# Side-chain swaps in a nanobody against a methyltransferase-related protein

The target is a bacterial methylated-DNA--protein-cysteine methyltransferase-related protein.

Target sequence: MANVDRPFEAVWKIVKKIPRGRVATYGQISQLIGRRLTPVGVGWAIRAAGDDRIPWQRVVNASGGISTDDQHPGLQRAMLEAEGVRFERDGRIDLARYGWKPRLR

Starting nanobody, numbered sequentially along the chain: QLQLVESGGGLVQPGGSLRLSCEASGFSVEDNQMGWYRQAPGKQRELVAFILSEDKKLYADSVKGRFTISRDNAKNTVYLQMNSLRPEDTAIYYCAALVFSRGGLKFYWGKGTPVTVSS

Here is the predicted structure of the unmutated complex.
């Protein structure tokens, strides 16, 4: 079956694979989809995924930070803490510890 | 049109109990994530409790063991049972919903219901 190039759907499929208790960066997802979207574009795709119900909380920025100006203050952190993710004192996540390392191939 | 209507706030003595209700319209509480925030005077709005998909419940550390969030799908309503209330629980309590729709992921607020715990 020929794949229709739908980069938002590619983002959604990748985000669904992030395991509970792990996080991925916007840049990591951009690379996993062959850079069909920039990291900013990945962010837009995640916001557009209402019906697909992706684990949006597992996507963080390159520094391990979550957005401080989102519409749902504290919710992403509370969801990640419930998954076993611990936040550093500065509000960031240790990506060496919690970063998703998908198996290639 | 989406609406969240809170009720059940009021004045209560320390150690007392209140149950807040949030009736939703325009979407199903069963299919979406909902909960409660509160805002004390001069403070930032903070998460209190949330029901996620598959009925997973989140609580702020300050309310764990004292507050219980639940929902009644038939009445399309979410509740916050608040027990062992303390003066520091005084705040305006806001119902909130994270709604998954064709227009994307959207977050909605109720108008709030005031709770006063006075000694």
């Amino acid at each position: 079956m020929a794949n229709v190039d739908r980069p938002f759907e590619a983002v959604w499929k990748i985000v669904k694979k992030i395991p509970r208790g792990r996080v991925a960066t916007y840049g990591q997802i951009s690379q996993l989809i062959g850079r069909r979207l920039t990291p900013v574009g990945v962010g837009w795709a995640i916001r557009a995924a209402g019906d697909d119900r992706i684990p949006w909380q597992r996507v963080v920025n390159a520094s391990g930070g979550i957005s401080t100006d989102d519409q749902h203050p504290g919710l992403q952190r509370a969801m990640l803490e419930a998954e076993g993710v611990r936040f550093e004192r500065d509000g960031r996540i240790d990506l060496a510890r919690y970063g998703w390392k998908p198996r290639l191939r | 049109q989406l609406q969240l209507v809170e009720s059940g706030g009021g004045l209560v003595q320390p150690g007392g109990s209140l149950r807040l209700s949030c009736e939703a319209s325009g979407f199903s509480v069963e299919d979406n994530q909902m909960g409660w925030y509160r805002q004390a005077p001069g403070k930032q709005r903070e998460l209190v409790a949330f029901i996620l998909s598959e009925d997973k419940k989140l609580y702020a550390d300050s309310v764990k063991g004292r507050f219980t969030i639940s929902r009644d799908n038939a009445k399309n309503t979410v509740y916050l049972q608040m027990n062992s209330l303390r003066p520091e629980d005084t705040a305006i309590y806001y119902c909130a919903a994270l709604v998954f729709s064709r227009g994307g992921l959207k977050f909605y607020w109720g108008k709030g219901t005031p709770v006063t715990v006075s000694s």

All structures and outcomes come from comparing computed models of the complex, and none is measured.

## CDR1 and CDR2 at the rim

The first candidate changes the binder's serine 28 to threonine, and its predicted hold on the target is essentially unchanged. Neither side chain makes a steady target contact from this CDR1 position, so the added methyl group probably has nothing to act on. The starting design remains the parent sequence.

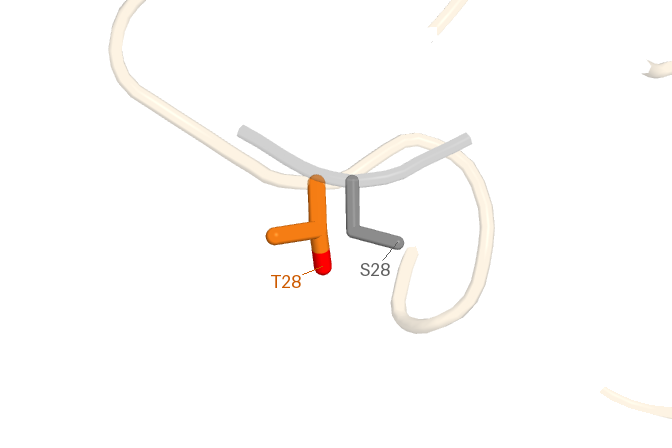
Serine 28 to threonine, with the old side chain gray and the new one orange; target residues, blue in close-ups, are too distant to appear here. Only one of the repeated predictions is pictured each time, with dashes for its possible hydrogen bonds; the text counts only contacts that most of the models share.

Carrying lysine 56 to leucine in CDR2, the binder is predicted to bind worse than the parent sequence. Lys56 lies near the target's Arg20, which is also positive, whereas leucine only grazes the target's Ala82. Removing a like-charge pair would ordinarily help, so the contacts do not explain the loss. Lysine stays.

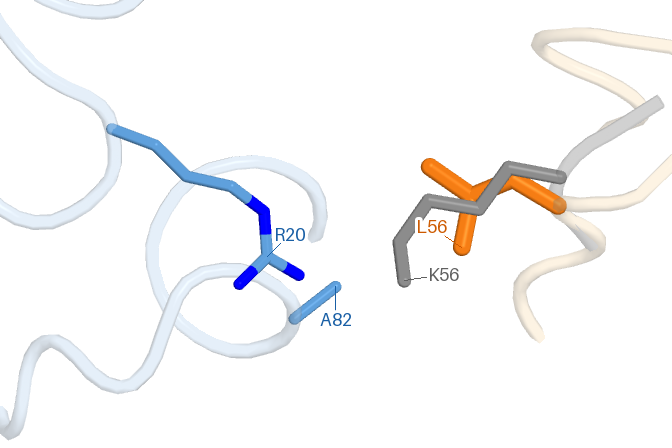
Lysine 56 to leucine, with the target's Arg20 and Ala82.

## Around the target's Gly50 loop

In the phenylalanine 100 to methionine variant, the modelled interaction is greatly weakened. Phe100, in CDR3, rests against the target's Gly50 and Arg53, but with methionine the binder cannot be placed reliably. A flat, rigid ring may cover the exposed backbone at a glycine better than a flexible chain can. The swap is dropped.

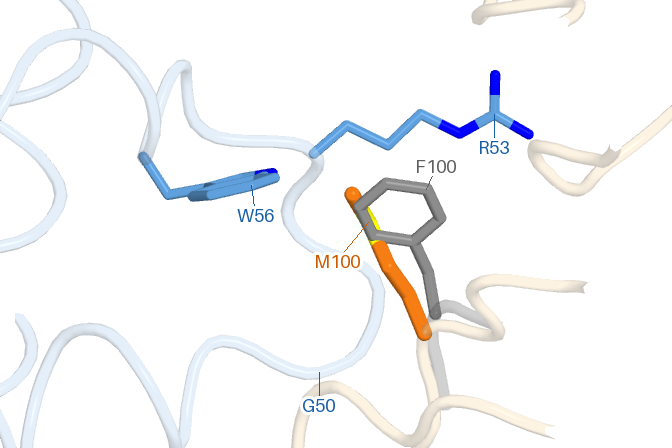
Phenylalanine 100 to methionine, with the target's Gly50, Arg53 and Trp56.

A candidate combining aspartate 31 to glutamine in CDR1 with leucine 52 to phenylalanine in CDR2 is expected to bind far more loosely than the parent sequence. Binder position 31 gives up a backbone hydrogen bond to the target's Arg53 and only brushes its Asp52, while binder position 52 stays against the target's Met79.

Elsewhere, the binder's Phe100 trades the target's Arg53 for Asp51, Asp52 and Trp56, and the binder's Leu105 leaves that tryptophan. This candidate cannot separate the effects of the two swaps, and the pair is discarded.

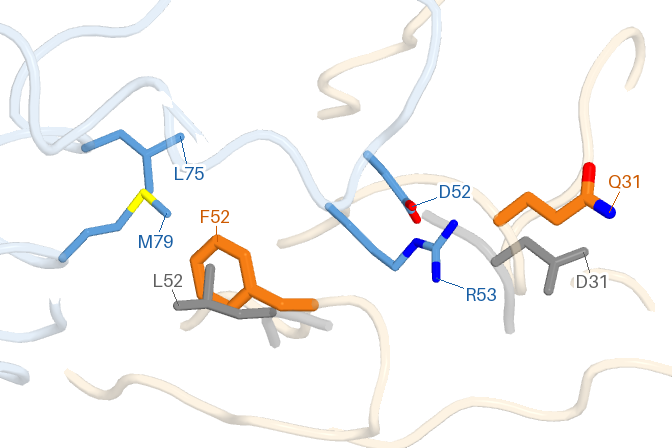
Leucine 52 to phenylalanine and aspartate 31 to glutamine, with the target's Asp52, Arg53, Leu75 and Met79.

After the swap of glycine 104 to glutamate, the binder shows a large loss in predicted affinity. This CDR3 glycine lightly touches the target's Arg47, Ala48 and Gly50, and the glutamate variant yields no dependable model of the complex. There may be too little room for glutamate, or the loop may need a backbone shape that favors glycine, which is retained.

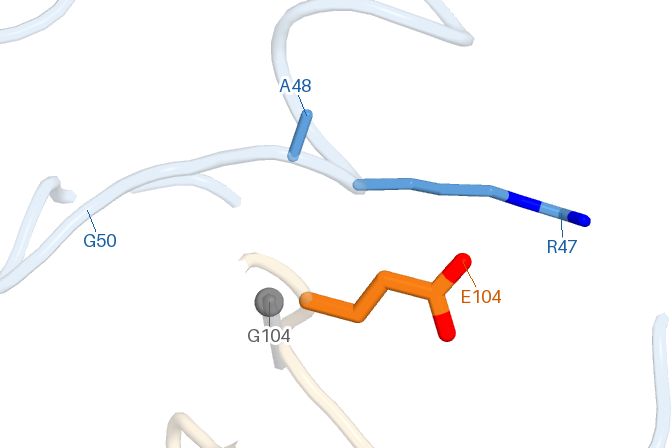
Glycine 104 to glutamate, with the target's Arg47, Ala48 and Gly50.

Compared with the parent sequence, the binder carrying aspartate 31 to glutamine and lysine 106 to glycine shows a gain in computed affinity. Gln31 keeps the backbone hydrogen bond to the target's Arg53, and CDR3 position 106 has no steady contact before or after. The contacts offer no explanation, and neither swap can be credited alone. Both enter the parent sequence.

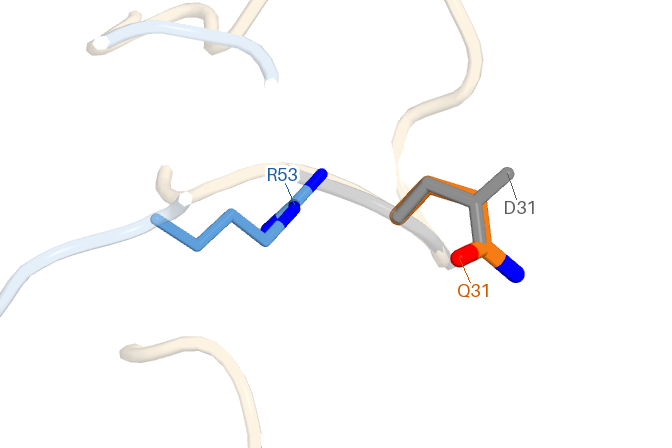
Aspartate 31 to glutamine, with the target's Arg53.

In the serine 101 to threonine variant, the binder's predicted hold is weaker. Ser101, in CDR3, forms a backbone-to-backbone hydrogen bond with the target's Asp51, whereas threonine merely skims that residue and the neighboring Gly50. Threonine branches close to the main chain and may disturb the geometry this bond needs. Serine is kept.

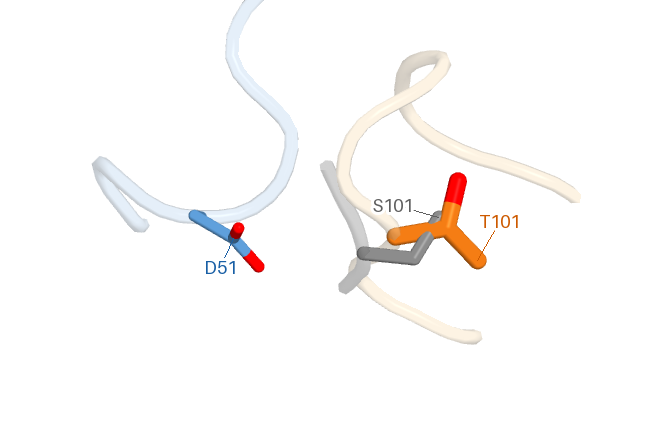
Serine 101 to threonine, with the target's Asp51.

## The target's Leu75 helix and Asp52

Carrying glutamine 33 to histidine, the binder is predicted to bind better than the parent sequence. Both versions of this CDR1 residue make only marginal contact with the target's Met79. A compact ring could suit the edge of a nonpolar patch, but the contacts reveal no clear cause. His33 is carried forward alongside Gln31 and Gly106.

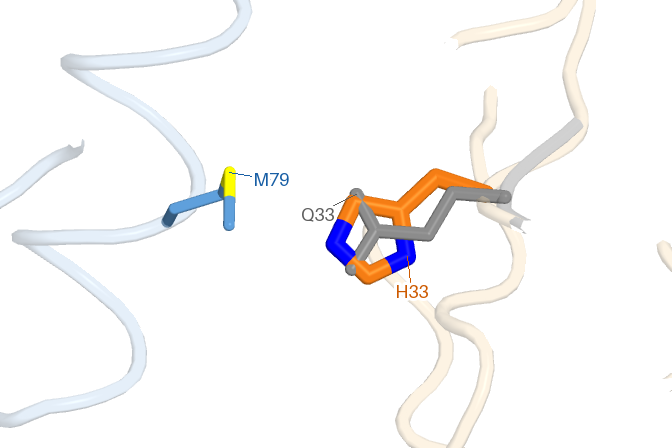
Glutamine 33 to histidine, with the target's Met79.

With phenylalanine 50 to isoleucine in CDR2, the modelled interaction is much weaker. Either residue lies against Leu75 on a target helix, and the binder's Leu58 even adds contact with the target's Ala82. The smaller, branched side chain probably covers the leucine less fully than the ring does, so being hydrophobic may not be enough here. Phe50 stays.

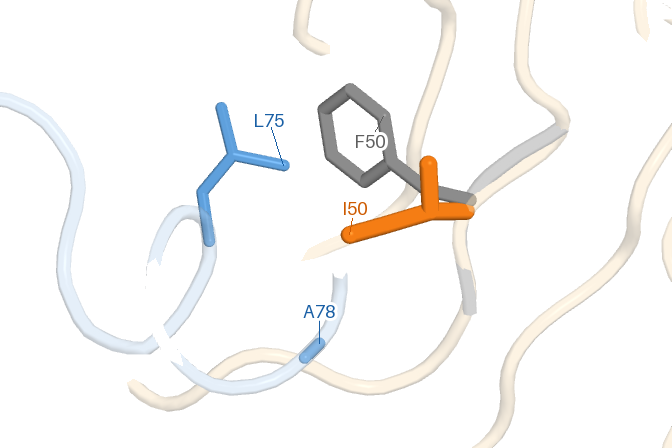
Phenylalanine 50 to isoleucine, with the target's Leu75 and Ala78.

The candidate with asparagine 32 to lysine in CDR1 is expected to bind far more loosely than the parent sequence. Asparagine scarcely reaches the target's Arg53, while lysine presses against its Asp52 and forms a salt bridge. The binder's Phe100 gains the target's Ala49, Asp51 and Asp52 but leaves Arg53, and the backbone hydrogen bonds from the binder's Gln31 and Ser101 disappear.

One reading is that the new charge pair, which must compete with water, does not repay the cost of accommodating lysine here. The swap is not kept.

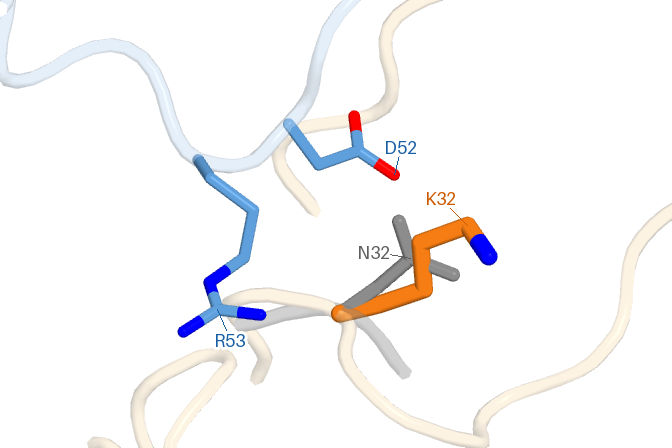
Asparagine 32 to lysine, with the target's Asp52 and Arg53.

## CDR3 at the target's Trp56 and His72

After the swap of leucine 105 to isoleucine, predicted affinity is about level with the parent sequence. Both residues form a main-chain hydrogen bond with the target's Arg47 and sit against its Trp56. The binder's Leu98 also picks up the target's His72, without evident benefit. The site appears to tolerate either branching pattern, and the parent sequence is unchanged.

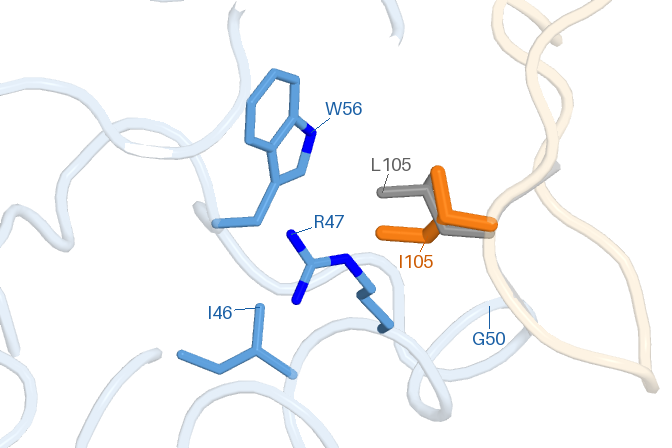
Leucine 105 to isoleucine, with the target's Ile46, Arg47, Gly50 and Trp56.

Relative to the parent sequence, the binder carrying arginine 102 to tyrosine and phenylalanine 107 to tyrosine shows a loss of computed affinity. Position 102 loses its backbone hydrogen bond to the target's Asp51, leaving only a faint contact. Tyr107 meets the target's Gln71 and His72 as phenylalanine does, and the binder's framework Tyr37 gains contact with that histidine.

Losing the bond, or a positive charge near an acidic loop, could account for the result, but neither swap is isolated. Both are dropped.

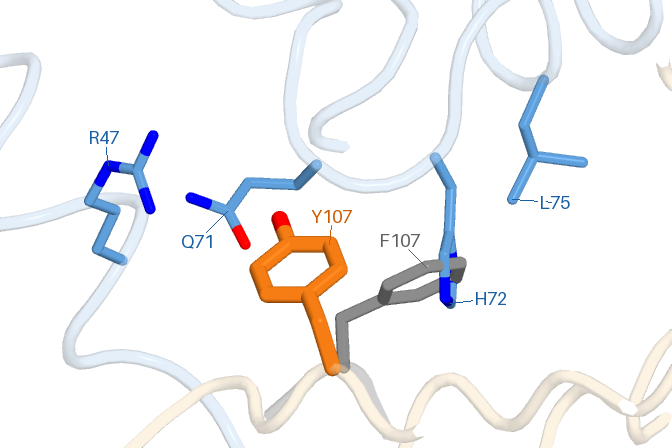
Phenylalanine 107 to tyrosine, with the target's Arg47, Gln71, His72 and Leu75.

In the leucine 105 to lysine variant, the binder's predicted hold is stronger. Lysine keeps the main-chain bond to the target's Arg47 and the contact with Trp56, and also reaches the target's Ile46. Its long hydrocarbon stem can plausibly pack as leucine does while leaving the charged tip exposed.

The binder's Ser53 now touches and hydrogen bonds to the target's Asp52, and the binder's Phe100 exchanges the target's Arg53 for Asp51. The backbone bonds from the binder's Gln31 and Ser101 are lost, as with Lys32, so they appear dispensable when other contacts compensate. Lys105 joins the parent sequence.

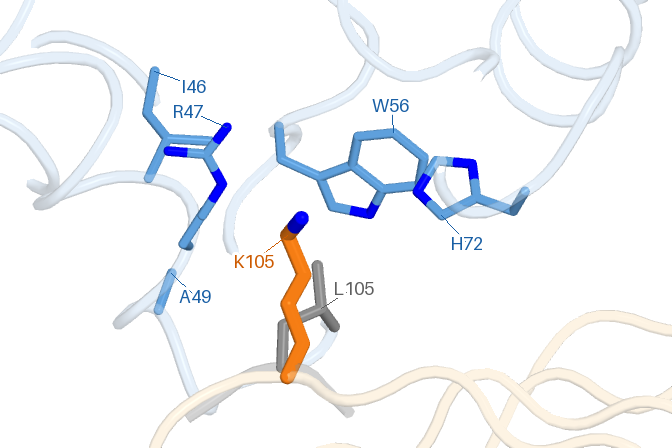
Leucine 105 to lysine, with the target's Ile46, Arg47, Ala49, Trp56 and His72.

Carrying phenylalanine 107 to proline, the binder is predicted to bind far worse than the parent sequence. Phenylalanine rests on the target's His72, and proline touches both this residue and Gln71, but the binder shifts on the target. Its Ser53 no longer packs against the target's Asp52, and its Phe100 leaves the target's Gly50 and Asp51. Proline's constrained backbone may reshape CDR3, with effects well beyond the swapped site. Phe107 is retained.

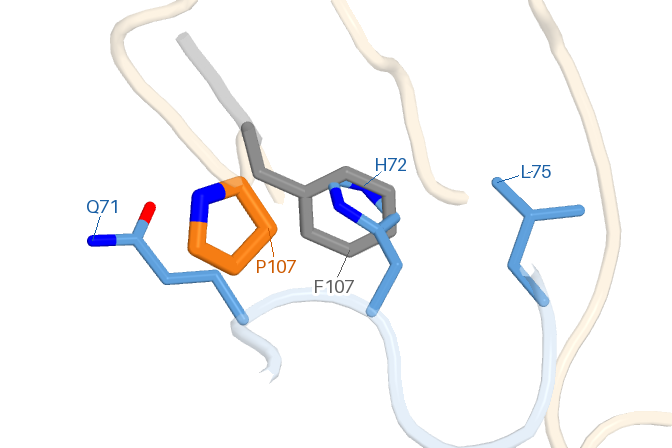
Phenylalanine 107 to proline, with the target's Gln71, His72 and Leu75.

## The CDR2 and CDR3 contact surfaces

With leucine 52 to phenylalanine as the only swap, the modelled interaction is weakened. Both side chains contact the target's Met79, but the adjacent binder residue, Ser53, loses its packing against the target's Asp52. The bulkier ring may displace its neighbor. It may also have contributed to the earlier loss when paired with Gln31, although the parent sequence differs. Leucine stays.

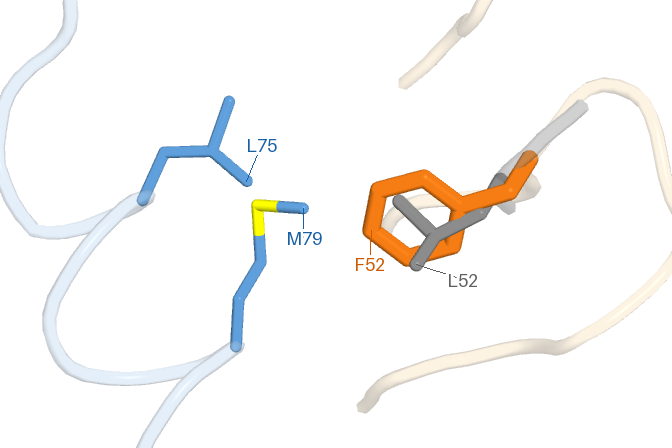
Leucine 52 to phenylalanine, with the target's Leu75 and Met79.

The candidate pairing leucine 58 to arginine with leucine 98 to proline is expected to bind much more loosely than the parent sequence. Leu58 in CDR2 covers the target's Ala78 and Met79, and Leu98 in CDR3 meets the target's Trp56. The variant has no trustworthy binding arrangement to inspect. A charge on a nonpolar helix face and a proline at the base of CDR3 could each be disruptive, but their shares are unknown. Neither is kept.

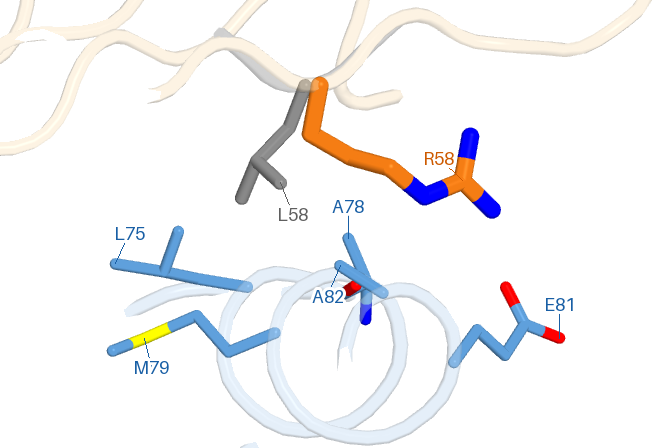
Leucine 58 to arginine, overlaid on the parent sequence's pose, with the target's Leu75, Ala78, Met79, Glu81 and Ala82.

When serine 101 to threonine is applied to the current parent sequence, predicted affinity stays about the same. Either residue only grazes the target's Gly50. The backbone bond to the target's Asp51, lost with this swap earlier, is already absent, which may be why threonine is now tolerated. The cost of a swap can thus depend on the surrounding sequence. Serine remains.

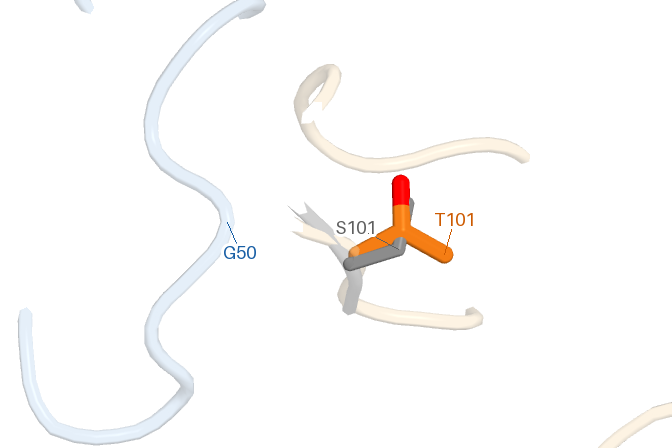
Serine 101 to threonine, with the target's Gly50.

Compared with the parent sequence, the binder carrying lysine 105 to tyrosine and phenylalanine 107 to tyrosine shows a large loss of computed affinity. Tyr105 keeps the main-chain bond and lies against the target's Arg47 and Trp56, but misses Ile46. Tyr107 contacts the target's Gln71 as well as His72.

The binder's Gln31, Phe100 and Ser101 revert to their earlier contacts, and its Ser53 releases the target's Asp52. Undoing the arrangement that accompanies Lys105 may explain part of the loss. However, Tyr107 appears in two unfavorable pairs and never alone, so it may also contribute. Both swaps are discarded.

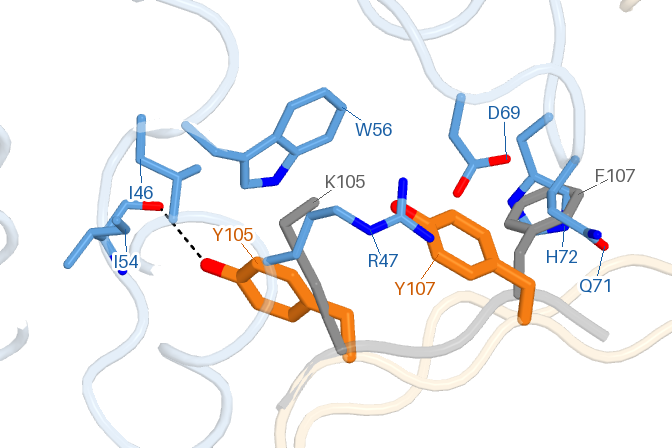
Lysine 105 to tyrosine and phenylalanine 107 to tyrosine, with target residues including Ile46, Arg47, Trp56, Gln71 and His72.

## The whole interface

The best design carries aspartate 31 to glutamine, glutamine 33 to histidine, leucine 105 to lysine and lysine 106 to glycine. It is predicted to bind far better than the starting nanobody, and its interface is modelled with confidence.

Final sequence: QLQLVESGGGLVQPGGSLRLSCEASGFSVEQNHMGWYRQAPGKQRELVAFILSEDKKLYADSVKGRFTISRDNAKNTVYLQMNSLRPEDTAIYYCAALVFSRGGKGFYWGKGTPVTVSS

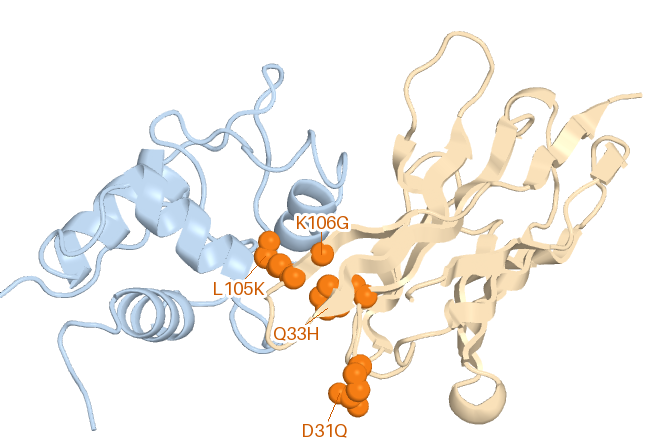
The final complex, with the target pale blue, the binder pale orange and the side chains that differ from the start as orange spheres.

The predictions favor a closely fitted nonpolar surface against the target helix bearing Leu75, Ala78 and Met79. The binder supplies it with an aromatic ring at 50 and leucines at 47, 52 and 58. Its framework Tyr37 and Trp109 rest on the target's Pro73, with the tyrosine also hydrogen bonding to the backbone, although no framework position is varied.

In CDR3, the models favor Phe100 against the target's Gly50 to Asp52, glycine at binder position 104, Leu98 on the target's Trp56 and Phe107 on its His72. Binder position 105 does best with lysine, a long, flexible side chain that spans the target's Ile46 and Trp56 while its backbone bonds to Arg47. In that setting, the binder's small, polar Ser53 engages the target's Asp52. The binder's His33, Lys56 and paired Gln31 and Gly106 are also preferred, for reasons the contacts leave open.

Among binder swaps, the predictions argue against trading the rings at 50, 100 or 107 for the nonaromatic residues tried, enlarging Leu52 to phenylalanine, or placing glutamate at 104 or lysine at 32. They favor judging each swap by the whole interface, since neither a new salt bridge nor the removal of a like-charge pair is enough here to improve modelled binding.